The target is a histidinol-phosphatase from Clostridia, an enzyme of histidine biosynthesis. Its binding site is made almost entirely of loops, which mix acidic side chains with aromatic and aliphatic ones. All structures and binding outcomes here are computed predictions, which only experiments could confirm.

The target's sequence is: MVLASERLRISGRVVVLLVDYHVHAMGHGEREHTMADLEPFVIQAIKKGVREIGFTDHDWVCKDPDFKLFKKLQKKYPKVTIRVGLEVDHIIGREKEIASFLRNQPFDYVVGGVHHLGESRWMFDLPEHVERYNGKNIDDVYREYFETVKHAASSGLYQIMAHLDLMKVFGFRPKKRVLSLMGDLLEIIKERSLVVEINTNGLFKPVGEIYPALDILKRCFELEIPVTLSSDAHRWEDVGRELEAARSLAKKVGFRQIATFEQGKMILKKI

The binder is a nanobody, numbered sequentially along its chain, and starts as: QVQLVESGGGLVQPGRSLRLSCAASGYSISRRFLAWYRQAPGKQRELVASIDSNGFTNYADSVKGRFTISRDNGKNTVYLQMNSLKPEDTAVYYCNVIYVGYWGQGTQVTVSS

Predicted starting complex, target first:
Amino acid sequence: MVLASERLRISGRVVVLLVDYHVHAMGHGEREHTMADLEPFVIQAIKKGVREIGFTDHDWVCKDPDFKLFKKLQKKYPKVTIRVGLEVDHIIGREKEIASFLRNQPFDYVVGGVHHLGESRWMFDLPEHVERYNGKNIDDVYREYFETVKHAASSGLYQIMAHLDLMKVFGFRPKKRVLSLMGDLLEIIKERSLVVEINTNGLFKPVGEIYPALDILKRCFELEIPVTLSSDAHRWEDVGRELEAARSLAKKVGFRQIATFEQGKMILKKI
Amino acid sequence: QVQLVESGGGLVQPGRSLRLSCAASGYSISRRFLAWYRQAPGKQRELVASIDSNGFTNYADSVKGRFTISRDNGKNTVYLQMNSLKPEDTAVYYCNVIYVGYWGQGTQVTVSS
Repeated sequence: MVLASERLRISGRVVVLLVDYHVHAMGHGEREHTMADLEPFVIQAIKKGVREIGFTDHDWVCKDPDFKLFKKLQKKYPKVTIRVGLEVDHIIGREKEIASFLRNQPFDYVVGGVHHLGESRWMFDLPEHVERYNGKNIDDVYREYFETVKHAASSGLYQIMAHLDLMKVFGFRPKKRVLSLMGDLLEIIKERSLVVEINTNGLFKPVGEIYPALDILKRCFELEIPVTLSSDAHRWEDVGRELEAARSLAKKVGFRQIATFEQGKMILKKI
Repeated sequence: QVQLVESGGGLVQPGRSLRLSCAASGYSISRRFLAWYRQAPGKQRELVASIDSNGFTNYADSVKGRFTISRDNGKNTVYLQMNSLKPEDTAVYYCNVIYVGYWGQGTQVTVSS
């Protein structure tokens, strides 16, 4: 099999590499880490041609996944590589607590996400909180969001930065350019050797856009910041959703490789 | 099948306290991000307090220092301790599972001078 193509050249078709590095098997707490709840996600990954699936449940759902169970799952499904991580909700002031629950677990990688903003810890991506955007200076909100993402990127706790421009989720746009409002965030991400995910879940949110936007992704390419692919699936049906579009976007920007991880070690693989 | 049942509301004088309870059935709260919201007549529903499964809490500015959210996973119940009640706290209070969208029926709190 040709590494530039995962599927083959038997028919003359190039097989594409797809990974899904942001998957919530437990959703928001409606499921457990059991074979019965995990297997549908893996079966869907196989059906979608996903070569690596990374289970990254929210830390507040389960911060200590059962690695023995995932080894059992891997043995049952040898055709797909199973990775185990977390999505950690980054909250300023909780870095020691976060470090503590990460330290003694053999994660393949950890995703850091920002879902809380300001001292009030506004959950800005909840539909129930959309009215709190009203009357705000949106440029200032984006600037504060990116400062919080910068704090997460600087923490040393994560390998992948989640949905980098999530602040756009409800379609509120800044007047200034987003790249300007980011300040030196991408330079910090490069300096810390972090990965930016290309997250398709934004296509199914009010904004209707992949995270991050094209201009951000182009800047990532210019800075040689690696990217990876993700669906942010919370249901098994959504595993692999729109990953071909995410891969195509990465290639259009100029990426020829995506980041994968094994036990904390980054491995760049051709797409 | 999933039910969230609020209780503990009532009519109280300003400065008094109430404790609201939200008992879940058909549904474990142990891994859930939970909240209390309130809605006064003619107003939008607003977040009062939230608590995640790690015990991390958040409060609306208008209730900080007066209200305390807590959870008892063993009893499958979330609480809101409401101290130093003001007429402005008059509302229907709802229990909610954040991100999932389960809501209780609400319990009325009336603070009357």

At the outset, CDR1 lies against the target's M26 to E32 loop, CDR2 reaches the target's I91, R94 and R121, and all three CDRs touch the target's W60. Throughout, swapped residues belong to the binder and the partners they contact belong to the target.

The first step combines F33->M, D52->Y and S53->H. F33 rests on W60 and M123, D52 lies against W60, and S53 hydrogen-bonds to the W60 backbone. The variant is expected to be a much weaker binder. M33 keeps both partners and H53 meets W60, but Y52 finds no stable contact, and the binder's R31 loses M26 and V61. The added bulk in CDR2 may displace neighbouring CDR1.

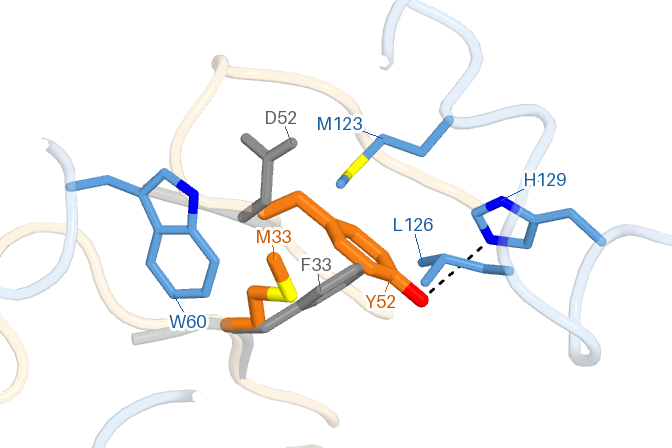
D52->Y and F33->M are shown near target W60 and M123, with old side chains gray, new ones orange and target residues blue. Only one of the repeated predictions is pictured each time, with dashes for its possible hydrogen bonds; some don't hold up in repeat predictions, and the text doesn't count them.

Again from the starting design, F33->D replaces the ring on W60 and M123, S50->T alters a residue grazing M123, and F56->Y adds a hydroxyl beside I91, R94 and R121. This design ranks far lower, and no reliable complex is predicted. One possible cost is placing aspartate's charge against a nonpolar patch.

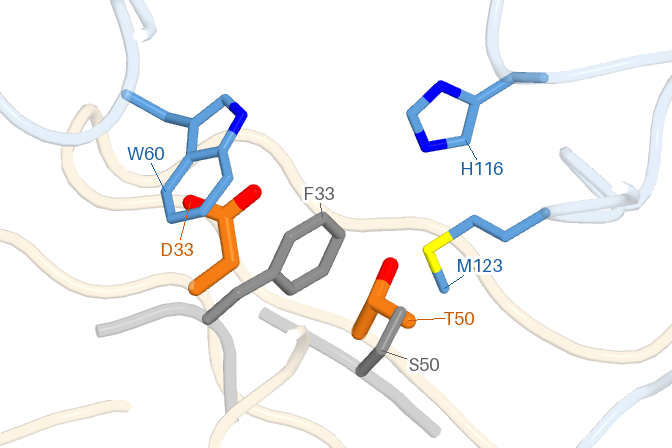
F33->D and S50->T are shown with target W60, H116 and M123.

The next step makes S30->R, at a position with no stable contact, along with D52->N and S53->G, both at W60. Together they are expected to enhance affinity, giving a new best design so far. R30 forms a salt bridge with E32, N52 stays on W60, and G53 gives up serine's hydrogen bond. The binder's N54 gains a bond to the D59 backbone, and its W103 reaches E128. A more positive binder plausibly suits these acidic loops.

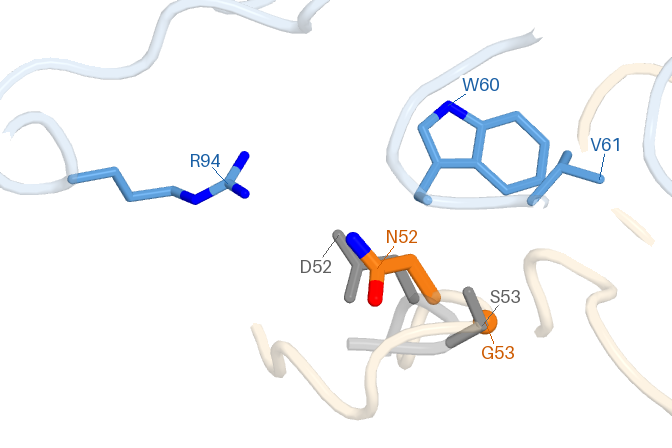
D52->N and S53->G are shown with target W60, V61 and R94.

Onto this design come F33->T, F56->Y, N96->Q and Y99->P. F33 covers W60 and M123, F56 touches R94, N96 has no lasting partner, and Y99 spans H28, W60, M123 and L126. Affinity is expected to be sharply reduced, and the binding mode is uncertain. Removing two rings from around the target's W60 probably sacrifices nonpolar packing.

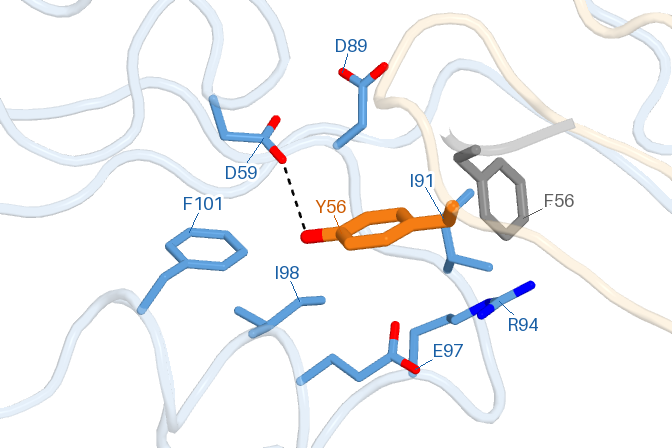
F56->Y is shown with target I91, R94 and E97.

Another step joins N58->I, N96->V and I98->A. N58 bonds to the S120 backbone and leans on R121, N96 is unengaged, and I98 contacts M123 and L126. The result ranks far lower. I58 touches I91 and R121 without the hydrogen bond, V96 stays free, and A98 only brushes M123. The binder's Y37 also loses its bond to H129. Alanine seems too short to cover the hydrophobic patch.

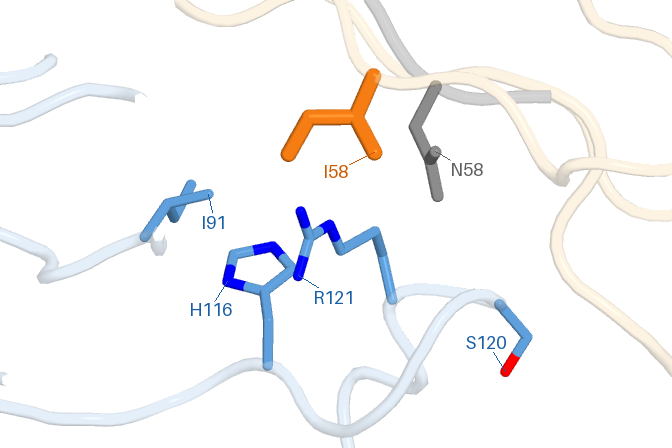
N58->I is shown with target I91, S120 and R121.

R31->Q is then tried with F33->L, N96->D and Y99->P. R31 lies on M26 and V61, pairs with E32 and bonds to the V61 backbone, while F33 and Y99 share W60. A much weaker binder is expected, with no dependable placement on the target. Neutral glutamine cannot reproduce the salt bridge, and losing both rings may compound the damage.

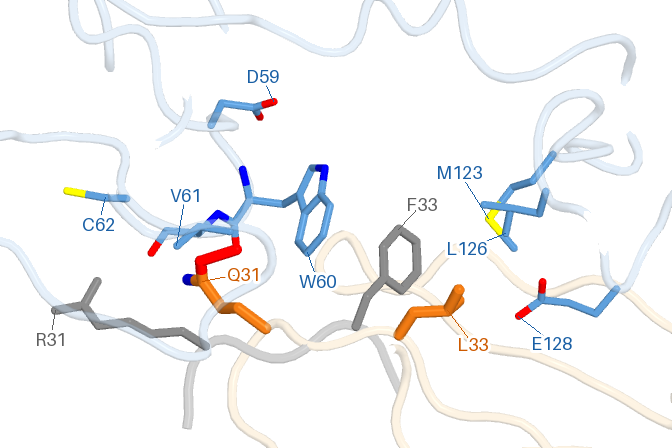
R31->Q and F33->L are shown with target W60, V61 and M123.

The following step pairs R31->Q with G53->P and N58->Y, altering the E32 salt bridge, a faint W60 contact and the bond to S120. It ranks far below the best design so far. No trustworthy structure is available to explain this, though the lost charge and a stiffened CDR2 backbone are both candidates.

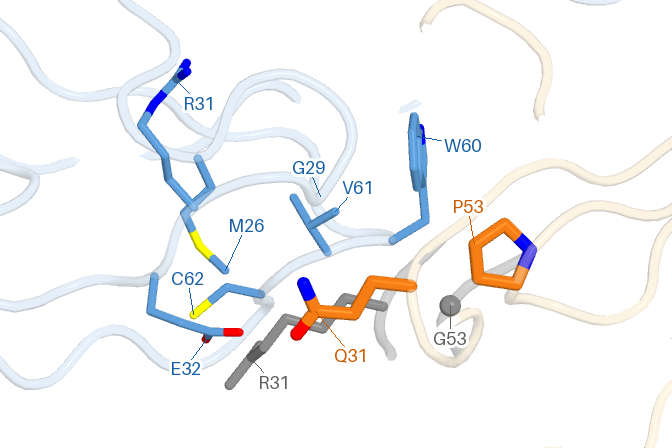
R31->Q and G53->P are shown with target M26, E32, W60 and V61.

Next come Y27->W, R32->L and N58->S. Y27 has no steady partner, R32 bonds to the G29 backbone and forms a salt bridge with E30, and N58 engages S120 and R121. This variant is expected to be a stronger binder, and all three swaps are kept. W27 now lies on E30, L32 rests on G29, and S58 preserves asparagine's contacts. In the framework, Y37 gains E128 and L47 gains H129. The added packing may outweigh the polar bonds given up by R32.

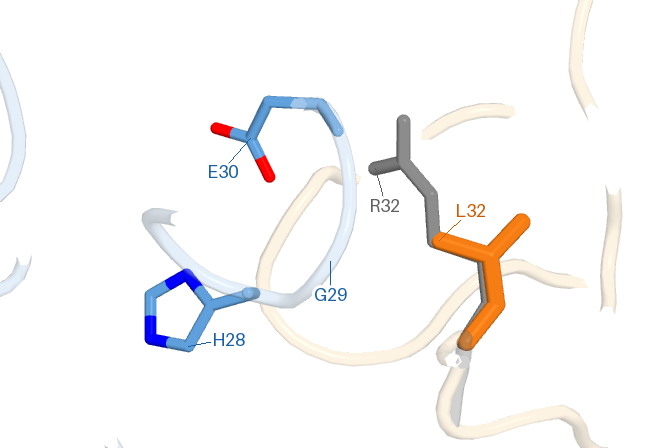
R32->L is shown with target H28, G29 and E30.

That design receives F33->M, F56->I, Y59->D and V100->L. F33 sits on W60 and M123, and F56 on I91, R94 and R121, whereas Y59 only skims S120, and V100 skims H28 and E30. The combination ranks higher and becomes the best design so far. M33 retains W60, I56 keeps phenylalanine's partners, and L100 settles against H28 and E30. Although the binder's D59 remains marginal, its S58 adds a bond to the R121 backbone and its K64 pairs with E119. Leucine's longer reach and these polar links may share the credit.

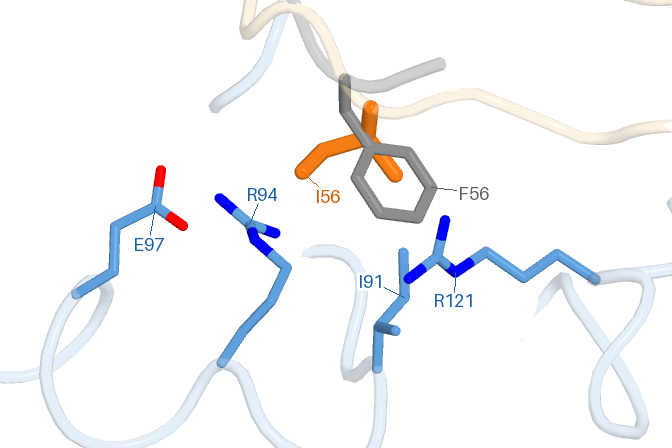
F56->I is shown with target I91, R94, E97 and R121.

R31->L, Y99->D and L100->W then replace the arginine paired with E32, the ring on H28, W60 and L126, and the leucine on H28 and E30. They are expected to reduce affinity greatly, and the complex cannot be modelled with confidence. Removing a positive charge while adding a negative one probably suits this acidic surface poorly.

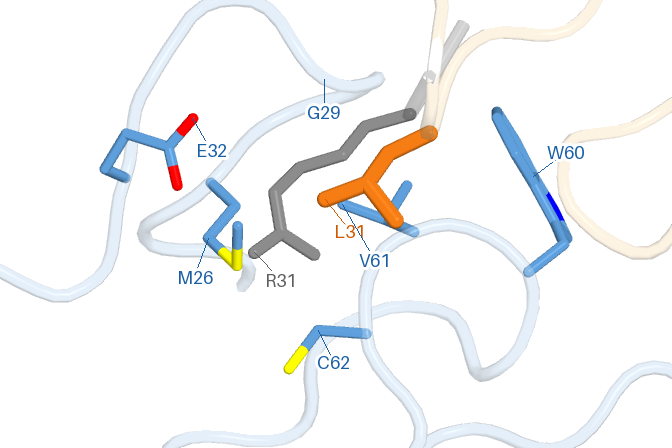
R31->L is shown with target M26, E32 and V61.

Within CDR2, a step introduces N52->Y, N54->W and T57->D. Both asparagines touch W60, N54 also bonds to D59, and the T57 backbone bonds to R121. The design ranks lower. Y52 bonds to H116 and W54 spreads over D59, W60 and R94, but D57 scarcely reaches R121, I56 loses it, and S58 loses its backbone partners. The large rings seem to win their contacts by prying the adjoining strand away.

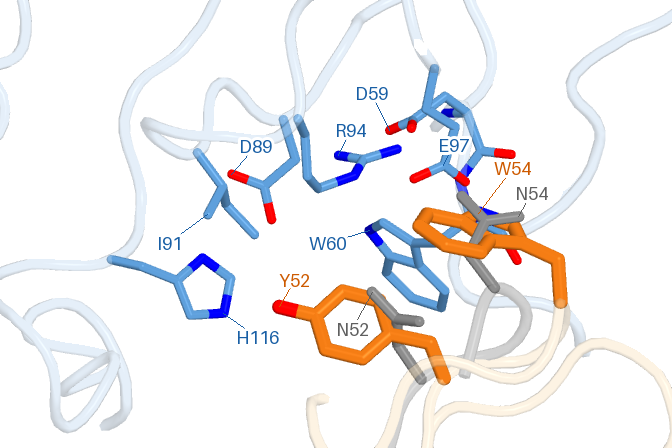
N54->W and N52->Y are shown with target D59, W60, R94 and H116.

S50->T, N52->T and I98->P change a light touch on M123 and the contacts with W60 and L126, respectively. A weaker binder is expected. T50 meets M123 more fully and T52 keeps W60, but P98 has no stable partner, and hydrogen bonds from the binder's N54, T57 and S58 disappear. Both the lost L126 contact and a shift of CDR2 could contribute.

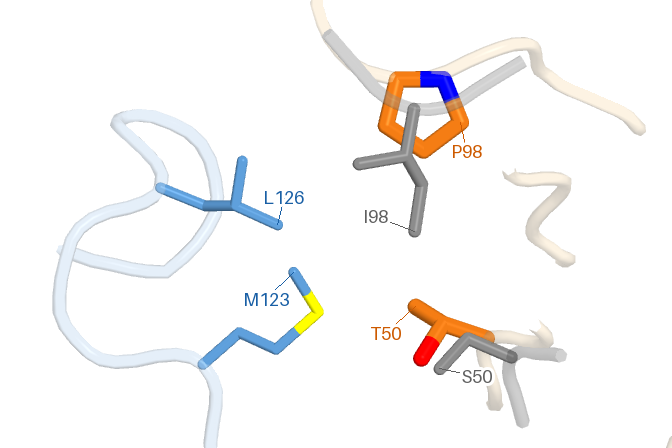
I98->P and S50->T are shown with target M123 and L126.

The next swaps are R31->A, N54->F and L100->G, at residues that respectively pair with E32, bond to D59, and cover H28 and E30. The variant ranks far lower and has no convincing bound arrangement. Alanine and phenylalanine cannot make the former polar bonds, and glycine has no side chain to pack, so several losses probably add up.

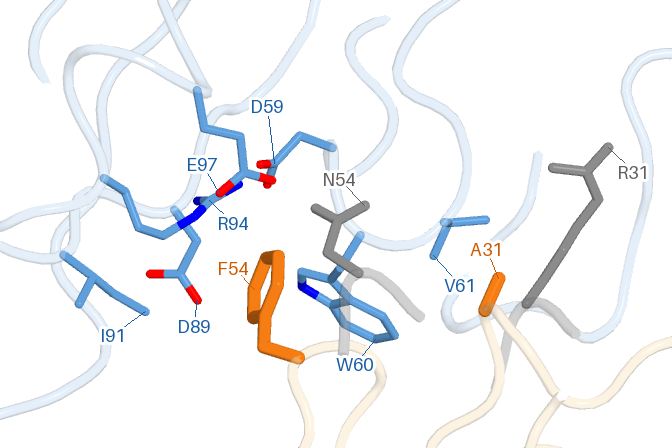
R31->A and N54->F are shown with target D59, W60, V61 and R94.

R31->L returns alongside T57->Y and S58->Y, where the old residues hold M26, E32 and V61 on one side and S120 and R121 on the other. This step is expected to reduce affinity markedly. L31 touches G29 and V61 without arginine's polar bonds. Y58 bonds to R132, but the hydrogen bonds to S120 and R121 vanish, as does the binder's K64 bridge to E119. The binder's R30 pairs with E32, apparently without making up the difference.

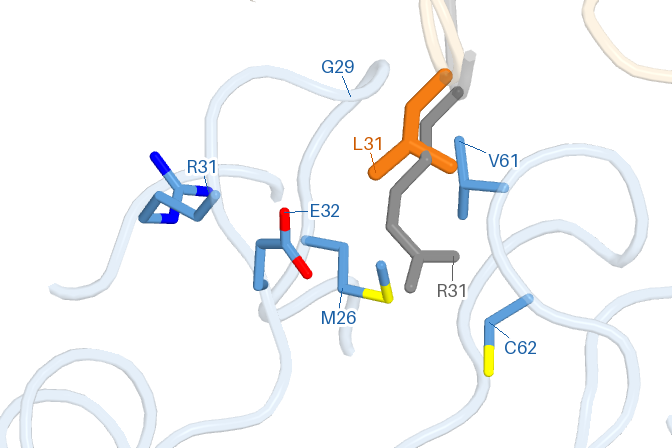
R31->L is shown with target M26, G29, E32 and V61.

A further step makes G53->S, Y99->R and L100->P. G53 grazes W60, Y99 lies on H28, W60 and L126, and L100 meets H28 and E30. The result is expected to be a much weaker binder. S53 bonds to the W60 backbone and R99 forms a salt bridge with D125, yet R99 misses W60 and P100 has no lasting contact. The new polar bonds seem a poor exchange for CDR3 packing.

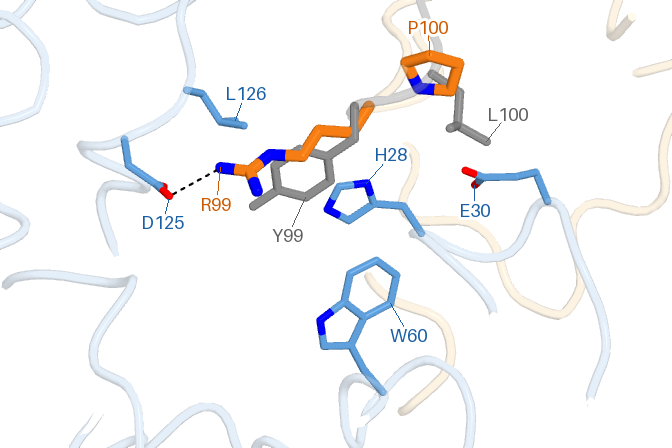
Y99->R and L100->P are shown with target H28, E30, W60, D125 and L126.

R31->A, G53->R, I56->P and Y99->F together alter the E32 salt bridge, the glycine beside W60, the contact with I91, R94 and R121, and the ring on H28, W60 and L126. The design ranks far lower, with no reliable structure to show why. Truncating the binder's R31 or distorting CDR2 may matter more than the lost hydroxyl, but the effects cannot be separated.

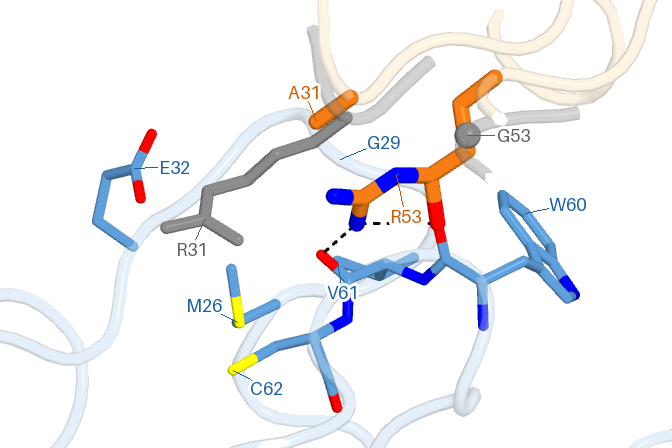
R31->A and G53->R are shown with target M26, E32, W60 and V61.

L32->S, G53->S, I56->F and S58->D act where L32 touches G29, G53 skims W60, I56 meets I91, R94 and R121, and S58 bonds to the S120 and R121 backbones. These swaps are expected to reduce affinity. S32 only brushes H28, S53 bonds to the W60 backbone, and F56 lies on R94 and E97. D58 trades the backbone bonds for a salt bridge with R121, while the binder's K64 loses E119. A small neutral side chain at position 58 may fit this loop better.

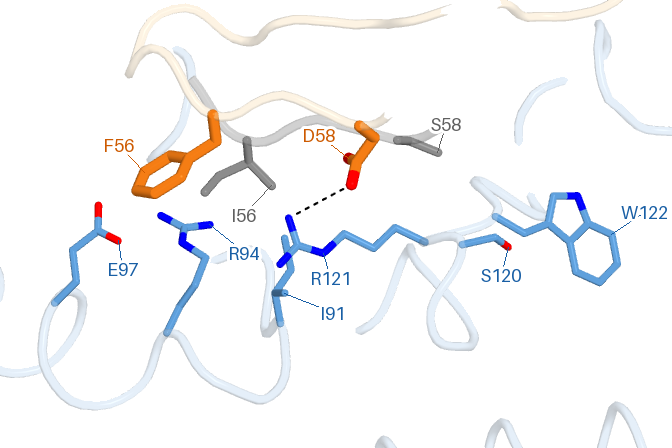
I56->F and S58->D are shown with target R94, E97, S120 and R121.

The best design overall carries Y27->W, S30->R, R32->L, F33->M, D52->N, S53->G, F56->I, N58->S, Y59->D and V100->L. It ranks far higher than the start, and its interface is predicted with confidence.

Its sequence is: QVQLVESGGGLVQPGRSLRLSCAASGWSIRRLMLAWYRQAPGKQRELVASINGNGITSDADSVKGRFTISRDNGKNTVYLQMNSLKPEDTAVYYCNVIYLGYWGQGTQVTVSS

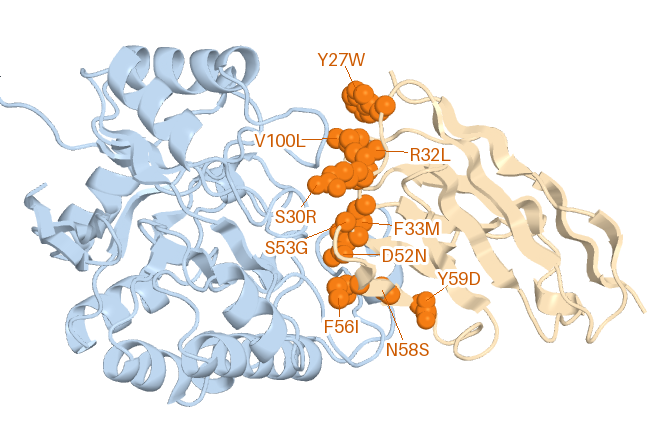
The final complex is shown with the target pale blue, the binder pale orange and the changed side chains as orange spheres.

Because swaps always come in groups, preferences at single positions remain inferences. The predictions favor arginine at binder position 31, where it combines packing, a backbone bond and a salt bridge to the target's E32, and tyrosine at 99, across the target's H28, W60 and L126. Every variant replacing either ranks far lower. They also favor hydrophobic side chains at binder positions 33, 56, 98 and 100. In CDR2 they favor compact residues, with N52, G53 and N54 around the target's W60, and T57 and S58 bonding to its S120 and R121 loop. They disfavor large rings at those compact positions, proline in the contacting loops, acidic residues at 33 or 99, and new salt bridges gained at the expense of existing packing or backbone hydrogen bonds.